Target, a DUF1877 domain-containing protein from Streptomycetaceae: MSLNVDTFIYEANGKWTLLEDPDDDYNKTRAGFESARQKLWGSAAVQALGAHFFPRLDGDNLQVEPGEIDDFLAECGAIRPHLDQLGEVSGYGTEYVTKCFNNIVAASVRAKAEGGGVIVW

Starting antibody Fv: VH: QVQLVQSGAEVKKPGASVKVSCKASGYTFTDYDMNWVRQATGQGLEWMGWIKAFLGRKGYAQKFQGRVTMTRNTSISTAYMELSSLRSEDTAVYYCARPDGDTGDYDFAYWGQGTTVTVSS VL: QSVLTQPPSVSAAPGQKVTISCSGSSSKAFSLPGSWYQQLPGTAPKLLIYDNNKRPSGIPDRFSGSKSGTSATLGITGLQTGDEADYYCGTAFFTDEYRVVFGGGTKLTVL

Predicted structure:
């Protein structure tokens, strides 16, 4: 169980730090199996929806900068109606895909509220 | 070429703790999760939990929550599993196991040789 | 009650075929793909089947896997005495609390 989503903020010195999860609750950070990089986030189905953030996970980390959060949330909005389809084509099922997607959206909403970014890794 | 080499057999008294090590070689240690699975004599396989080598995040099977601690030292490519408050039913062979990256996070392609832990009064 | 139930034992003569069943008690069993492991006496388990029906490199095609509903099946044809081992099915559950689950195991005897 490998992909994690975190919210980060930039410090005054230009370095960034992860925002703490006070519950240390893996259920809030899980973003999929490592195979989801190819089978889900980088899949032809996701790319066909016009996504350009999510497909970066096929081969790299996805780091969404603070200035990109609104564009990323719009991409999430384009993906949300198709989660059943993504569950089917990935072979993971709707429940799995929805859980991982919702965790990524929640971290991104937090990033927007805090003026930070999101990393999936 | 992938190898997982575990520490040697242990004999413990009830109430003690045991810490088993698993040294990895032949791959980039931080690219994969490490899992721990045990098997009592003449019994089946029992998953205990996992640790994400890159981040150090971990998840434990409910049965072991509160008694197990999984850690790693990335500088020496080694994962650890510590089980406390040992009982006679904890007598088992303890394995570390790693998934193949493309098979999913729970399809364990690589296994350590096993560490026998005997708990007796 | 085991989450994944396998018969305790099966047997057949060399050259014959066997199947080993793995029945899930949860309606979500095998929603995530299943796997099969072989454990020869005194050794660590070995991955035979992943993603319901795929074989790792080096596993001969006389080993096959399938899934139907909440059940998985391992097929072994052309039985050899070296196939005498314990066999375990496995899967994971993701949505409530992540856990990896194995079946209780099946001892295959080649007579």
């Amino acid at each position: 169980m490998s992909l994690n989503v975190d919210t980060f903020i930039y410090e005054a010195n230009g370095k960034w730090t992860l925002l703490e999860d006070p519950d240390d609750d893996y259920n809030k950070t899980r973003a999929g199996f490592e195979s989801a990089r190819q089978k889900l986030w980088g899949s032809a189905a996701v790319q066909a929806l016009g996504a350009h953030f999510f497909p970066r996970l096929d081969g790299d980390n996805l780091q969404v900068e603070p200035g990109e959060i609104d564009d990323f949330l719009a991409e999430c909005g384009a993906i949300r109606p198709h989660l059943d389809q993504l569950g089917e084509v990935s072979g993971y099922g709707t429940e799995y895909v929805t859980k991982c997607f919702n965790n990524i959206v929640a971290a991104s909403v937090r990033a927007k509220a805090e003026g930070g970014g999101v990393i999936v890794w | 070429q992938v190898q997982l080499v575990q520490s040697g057999a242990e004999v413990k008294k009830p109430g003690a703790s045991v810490k088993v090590s698993c040294k990895a070689s032949g791959y980039t240690f931080t690219d994969y999760d490490m899992n721990w699975v045990r098997q009592a004599t003449g019994q089946g396989l029992e998953w205990m939990g996992w640790i994400k080598a890159f981040l150090g995040r971990k998840g434990y099977a409910q049965k072991f929550q509160g008694r197990v601690t999984m850690t790693r030292n990335t500088s020496i490519s080694t994962a650890y599993m510590e089980l406390s408050s040992l009982r006679s039913e904890d007598t088992a062979v303890y394995y570390c196991a790693r998934p193949d990256g493309d098979t999913g996070d729970y399809d364990f392609a690589y296994w350590g040789q096993g560490t026998t832990v005997t708990v007796s009064s | 009650q085991s989450v994944l139930t396998q018969p305790p034992s099966v047997s057949a003569a060399p050259g014959q075929k066997v199947t080993i069943s793995c029945s899930g008690s949860s309606s979500k069993a095998f929603s995530l793909p299943g796997s099969w492991y072989q454990q020869l006496p005194g050794t660590a388990p070995k991955l035979l089947i992943y993603d319901n029906n795929k074989r790792p490199s080096g596993i001969p095609d006389r080993f096959s896997g399938s899934k139907s509903g909440t059940s998985a099946t391992l097929g072994i044809t052309g039985l050899q005495t070296g196939d005498e081992a314990d066999y375990y099915c496995g899967t994971a559950f993701f949505t409530d609390e992540y856990r990896v689950v194995f079946g209780g195991g099946t001892k295959l005897t080649v007579l």

Binder residues are marked VH or VL, and unmarked residues belong to the target. Numbering is sequential along each chain. All structures and binding changes described here are a model's predictions, not measurements.

VH covers the target's N-terminal M1 and S2, the strand residues N4, D6 and W121, and nearby Y26. VL faces a helix carrying E95, Y96, K99 and C100, along with the loop residues R30 and Y92. Both chains reach F33, and VH also contacts its neighbour E34.

## Variant 1: VH K52L, VL F94L

VH K52, in CDR-H2, hydrogen bonds to the S2 backbone, lies against N4 and forms a salt bridge with E34. VL F94, in CDR-L3, rests on R30, Y96, K99 and C100. What happens with leucine at both positions?

Result: Predicted affinity falls. VH L52 trades its polar bonds for contact with Y26, and VL L94 no longer reaches C100. Either loss could contribute.

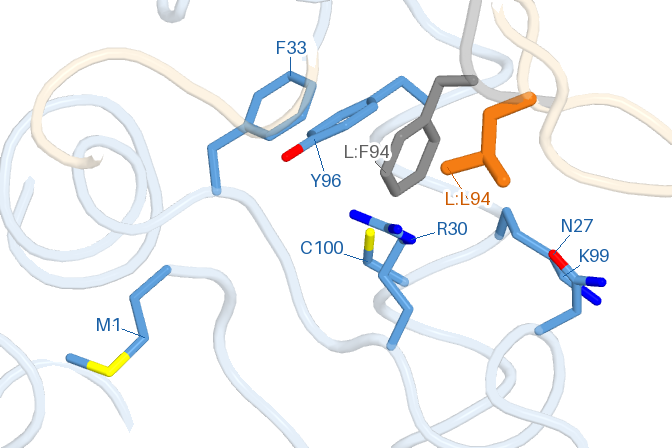
VL F94L, with the old side chain in gray, the new one in orange, and target residues including R30, Y96, K99 and C100 in blue. Here and below, any dashes link polar atoms that lie close in one sampled model; a bond that most other predictions lack is treated as absent in the text.

## Variant 2: VH D33E, W50R, F54Y; VL L32Y

VH D33 touches M1 and S2, VH W50 touches M1 and Y26, and VH F54 leans on W121. VL L32 sits among F33, Y92 and Y96. How do more polar side chains fare here?

Result: The variant scores far below the parent sequence. VH E33 and VH R50 both hydrogen bond to S2, and the tyrosines keep their predecessors' partners, but VH L55 and VH R57 lose contacts with N4. The new bonds may not repay the cost of burying polar groups.

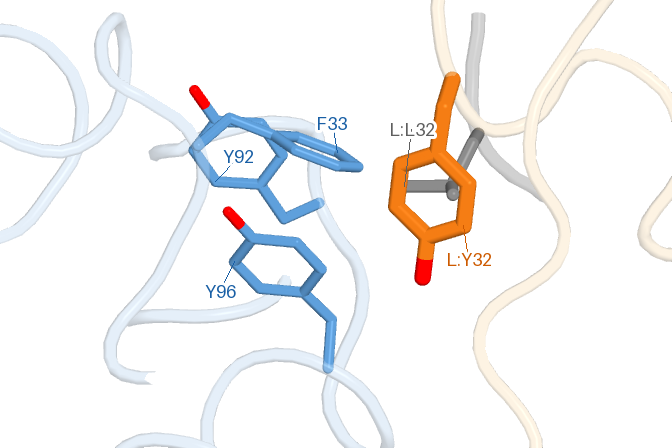
VL L32Y beside the target's F33, Y92 and Y96.

## Variant 3: VH K52S, VL Y98F

Serine replaces the lysine that bonds to S2 and E34, while VL Y98, which contacts M1 and F33, loses its hydroxyl. What is the net effect?

Result: Predicted affinity is about unchanged, and the starting design remains the parent sequence. VH S52 makes no lasting contact, while VL F98 lies against R30 and F33 and bonds to N27 through its backbone. Either the lysine's bonds matter little or other gains offset them.

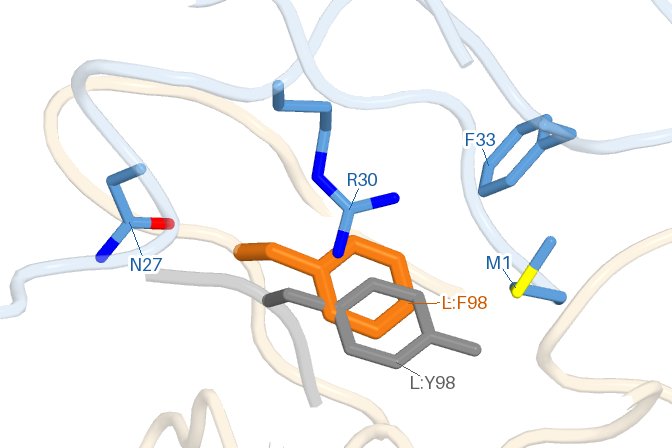
VL Y98F with the target's M1, N27, R30 and F33.

## Variant 4: VH F54I, VL K28N

VH F54 meets the ring of W121, and VL K28, in CDR-L1, pairs its charge with E95. What do shorter side chains do?

Result: The pair is predicted to impair binding. VH I54 loses W121, and VL N28 replaces the salt bridge with a hydrogen bond. Lost aromatic packing and lost charge pairing are both plausible causes.

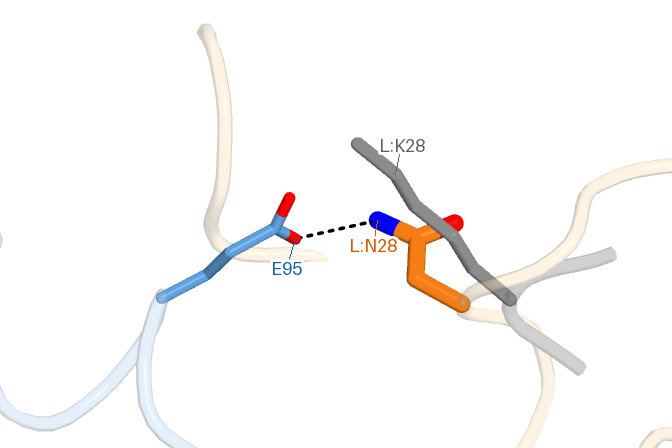
VL K28N next to the target's E95.

## Variant 5: VH R57Q, VL F94H

VH R57 hydrogen bonds to N4 and forms a salt bridge with D6, while VL F94 covers the patch around Y96. How do glutamine and histidine compare?

Result: Predicted affinity is much lower, and the complex cannot be modelled reliably. Glutamine lacks the charge to pair with D6, and histidine is more polar than phenylalanine, so either may be responsible.

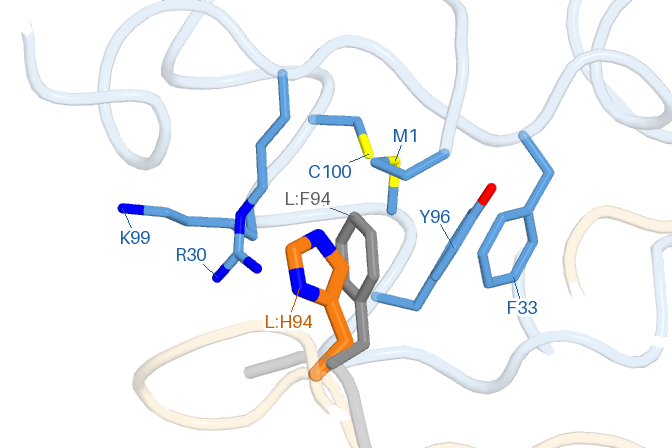
VL F94H laid onto the parent's pose, near the target's R30, Y96, K99 and C100.

## Variant 6: VH K52N, K58T

Both lysines lie in CDR-H2. VH K52 engages S2, N4 and E34, whereas VH K58 has no regular partner. What follows when both become small and neutral?

Result: The variant is predicted to bind more tightly and becomes the parent sequence. VH N52 keeps the bond to the S2 backbone without the E34 salt bridge. VH T58 grazes Y26, VH R57 settles against that ring, and the VH T103 backbone bonds to S35. Shorter polar residues may let the loop fit Y26 more closely, though neither mutation is tested alone.

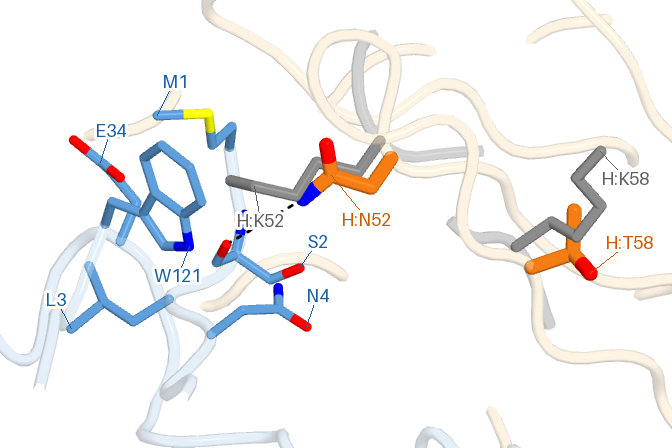
VH K52N and K58T with target residues including S2, N4 and E34.

## Variant 7: VH D33R, F54W, D105Y; VL D96N

VH D33 now hydrogen bonds to S2, and VH F54 touches M1 and W121. VH D105, in CDR-H3, bonds to the E34 backbone, and VL D96 brushes N27. What comes of replacing three acids and enlarging a ring?

Result: Predicted affinity falls sharply, with no dependable binding arrangement. Larger residues may crowd the target's N-terminus while removing the aspartates' hydrogen bonds.

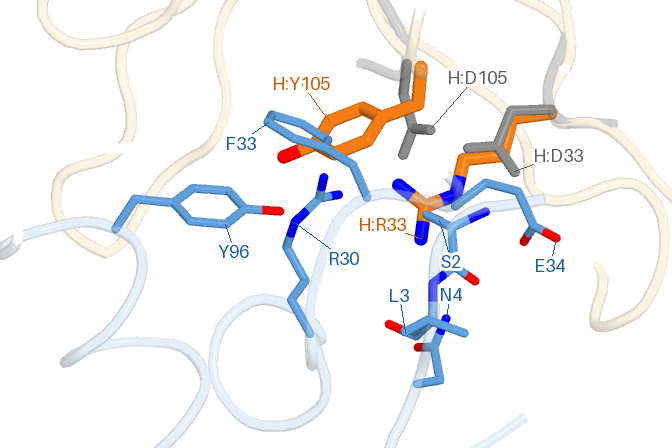
VH D105Y and D33R laid onto the parent's pose, near the target's S2, F33 and E34.

## Variant 8: VH Y106F, VL P33G

VH Y106 rests on F33, and VL P33 just reaches G91. How does the interface respond to losing a hydroxyl and a proline?

Result: This variant scores below the parent sequence. Neither new residue holds a contact, and the bond from VH T103 to S35 disappears. The hydroxyl may help position CDR-H3, or glycine may loosen CDR-L1.

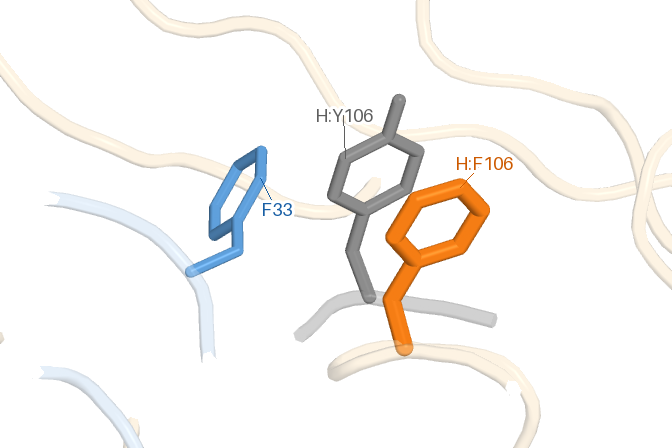
VH Y106F beside the target's F33.

## Variant 9: VH D31S; VL A92F, F94S, Y98F

VH D31 shares a backbone hydrogen bond with M1. In CDR-L3, VL A92 has no stable contact, VL F94 touches R30, Y96 and K99, and VL Y98 touches R30 and F33. What does redistributing this loop's rings do?

Result: Predicted affinity rises, and all four mutations are carried forward. VL F92 reaches F33 and Y96, while VL F98 spreads across N27, R30, Y96, K99 and C100. VL S94 hydrogen bonds to E95 and, through its backbone, to K99. VH S31 only skims M1.

VL F98 appears to take over the patch that VL F94 occupied, leaving the serine to make polar bonds. That could explain why VL Y98F brings no net gain in variant 3, where VL F94 is still present, but the credit belongs to the set.

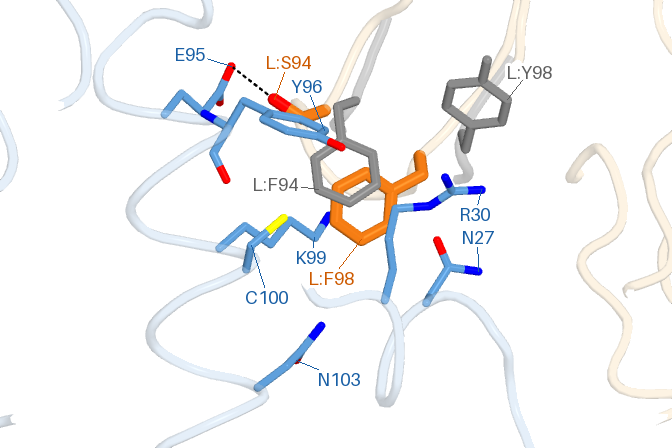
VL Y98F and F94S with target residues including N27, R30, E95, Y96 and K99.

## Variant 10: VH W50L

The large indole of VH W50, in CDR-H2, lies against Y26 and R30. How does leucine perform in its place?

Result: The mutation is predicted to improve binding and joins the parent sequence. VH L50 keeps only Y26, VH D33 gains a bond to the S2 backbone, and VH R57 lets go of D24 and Y26. These contacts do not clearly explain the gain, though less bulk may let neighbouring residues settle better.

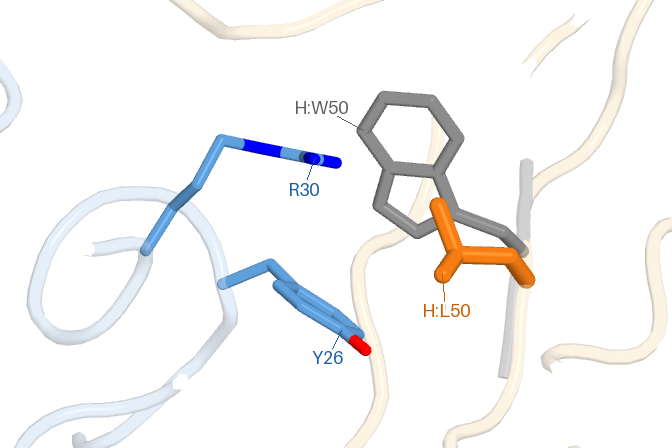
VH W50L with the target's Y26 and R30.

## Variant 11: VH D105Y

VH D105 sits against F33 and E34 and hydrogen bonds to the E34 backbone. What does tyrosine do here as the only mutation?

Result: The variant is predicted to bind much more weakly. VH Y105 touches the same residues but loses the hydrogen bond. A short carboxylate is well suited to accepting a bond from a backbone NH, and packing by a ring apparently cannot replace it.

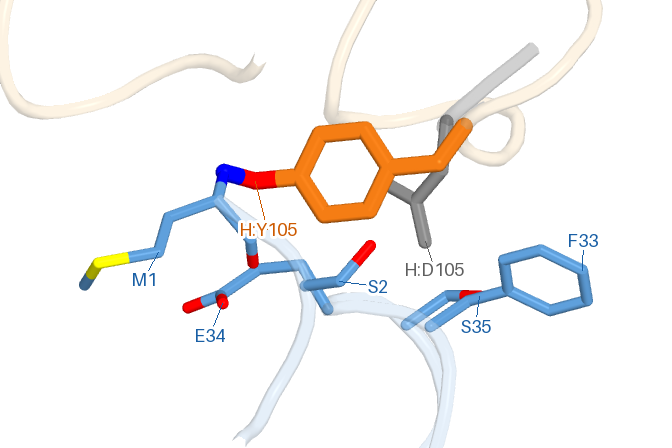
VH D105Y with target residues including F33, E34 and S35.

## Variant 12: VH T58I; VL L32K, F92Y, T95N

VH T58 now bonds to Y26, backbone to backbone, and VL T95 bonds to E95. VL L32 contacts Y92 and Y96, and VL F92 contacts R30, F33 and Y96. How does this combination fare?

Result: It scores far below the parent sequence, and its placement on the target is uncertain. A charge and a hydroxyl may be costly to bury among the target's aromatic rings, although the other mutations could also contribute.

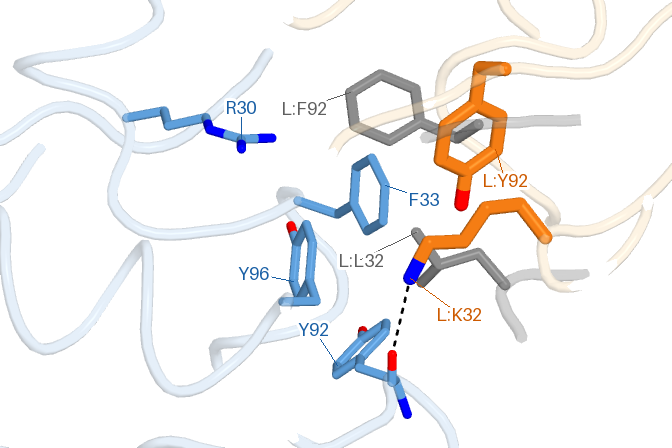
VL L32K and F92Y with the target's R30, F33, Y92 and Y96.

## Variant 13: VH D33L, A53F; VL L32W, T95R

VH D33, in CDR-H1, bonds to Y26 and the S2 backbone, and VH A53 lightly touches M1. VL L32 lies on Y92 and Y96, and VL T95 bonds to E95. What does added bulk do?

Result: Predicted affinity is far lower, and no trustworthy pose emerges. Leucine cannot make the aspartate's hydrogen bonds, and the three much larger residues may not fit.

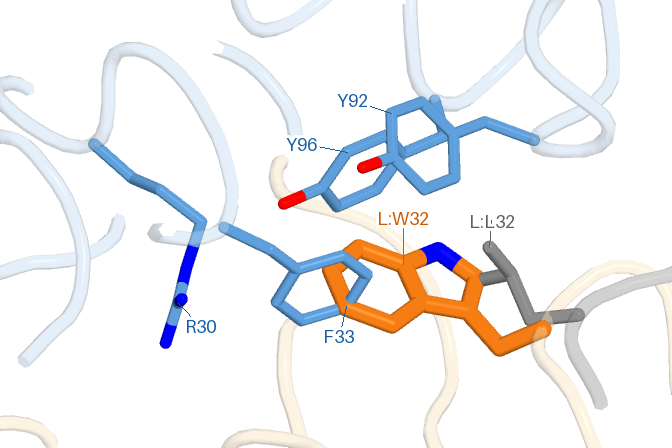
VL L32W laid onto the parent's pose, near the target's R30, F33, Y92 and Y96.

## Variant 14: VL F92V

VL F92 spans R30, F33 and Y96. Valine is also hydrophobic, but smaller and branched. How does it compare?

Result: The mutation is predicted to impair binding. VL V92 only grazes F33, and across the interface VH D33 loses its contacts with M1, Y26 and the S2 backbone, bonding to the S2 side chain instead. The position seems to need the ring's reach as well as its hydrophobicity.

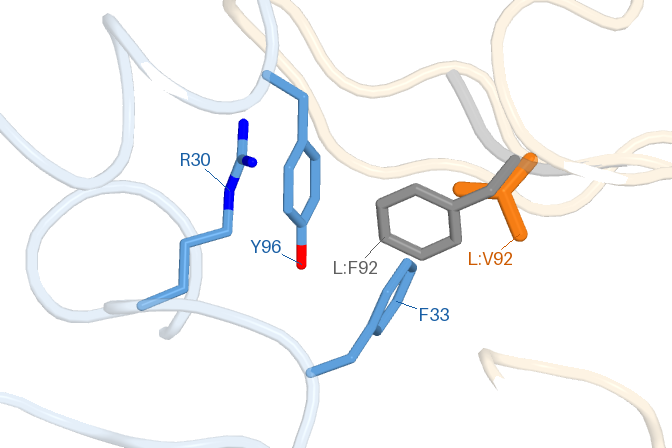
VL F92V with the target's R30, F33 and Y96.

## Variant 15: VL K28S, S94F

VL K28 lies against E95. VL S94 hydrogen bonds to E95, touches Y96 and bonds to K99 through its backbone. What happens when the lysine goes and the original phenylalanine returns?

Result: Predicted affinity falls steeply. VL S28 loses contact, and VL F94 keeps the K99 bond but touches E95 without bonding to it. VH N52 also loses Y26. With VL F98 on its former patch, the returning ring may have little to offer, though its effect cannot be separated from that of VL K28S.

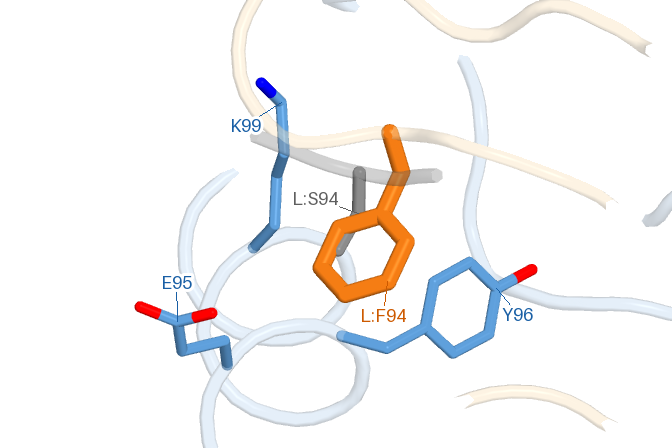
VL S94F with the target's E95, Y96 and K99.

## Variant 16: VL P33Q, F92K, S94R, F98Q

VL P33 brushes G91, and VL S94 bonds to E95 and K99. Together, VL F92 and VL F98 cover Y26, N27, R30, F33, Y96, K99 and C100. How do long polar side chains fare on this surface?

Result: The variant is predicted to bind far more weakly, with no well-defined complex. Removing both rings probably strips away central packing, and the new positive charges may be repelled by R30 and K99.

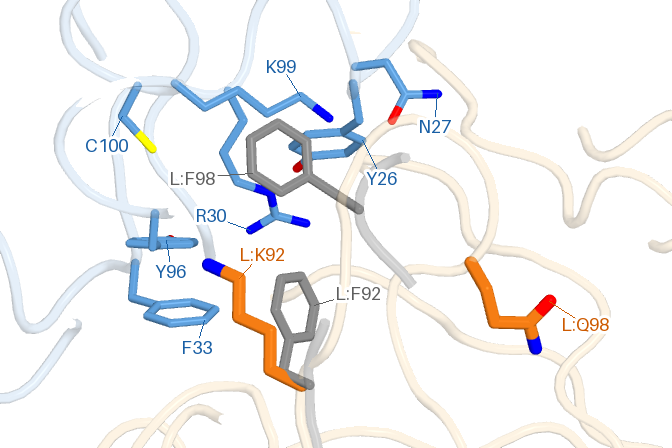
VL F98Q and F92K laid onto the parent's pose, near the target's R30, F33, Y96 and K99.

## The best design

The best design carries VH D31S, W50L, K52N and K58T with VL A92F, F94S and Y98F, from variants 6, 9 and 10. Its predicted affinity is far higher than the starting design's, and its interface is modelled with confidence.

Final sequence: VH: QVQLVQSGAEVKKPGASVKVSCKASGYTFTSYDMNWVRQATGQGLEWMGLINAFLGRTGYAQKFQGRVTMTRNTSISTAYMELSSLRSEDTAVYYCARPDGDTGDYDFAYWGQGTTVTVSS VL: QSVLTQPPSVSAAPGQKVTISCSGSSSKAFSLPGSWYQQLPGTAPKLLIYDNNKRPSGIPDRFSGSKSGTSATLGITGLQTGDEADYYCGTFFSTDEFRVVFGGGTKLTVL

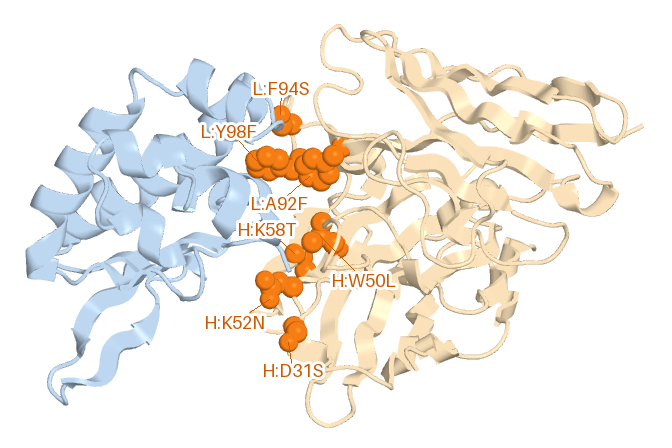
The whole final complex, with the target in pale blue, the binder in pale orange and side chains that differ from the start as orange spheres.

## What the predictions favor

On VL, the predictions favor hydrophobic cover for the surface around R30, F33 and Y96, with phenylalanines at VL 92 and VL 98 and leucine at VL 32. With those rings in place, small hydroxyl-bearing residues at VL 94 and VL 95 bond to E95, with VL K28 alongside.

On VH, they favor aspartate at VH 105 for the E34 backbone and leucine over tryptophan at VH 50, beside Y26. Other preferences rest on combined mutations and are less certain: short polar residues at VH 33, VH 52 and VH 58 around S2 and Y26, phenylalanine at VH 54 on W121, arginine at VH 57 for N4 and D6, and tyrosine at VH 106 on F33.

The clearest changes to avoid are tyrosine at VH 105 and shrinking VL 92 to valine. The predictions also disfavor combinations that put charges against the target's aromatic patch or add bulk near its N-terminus.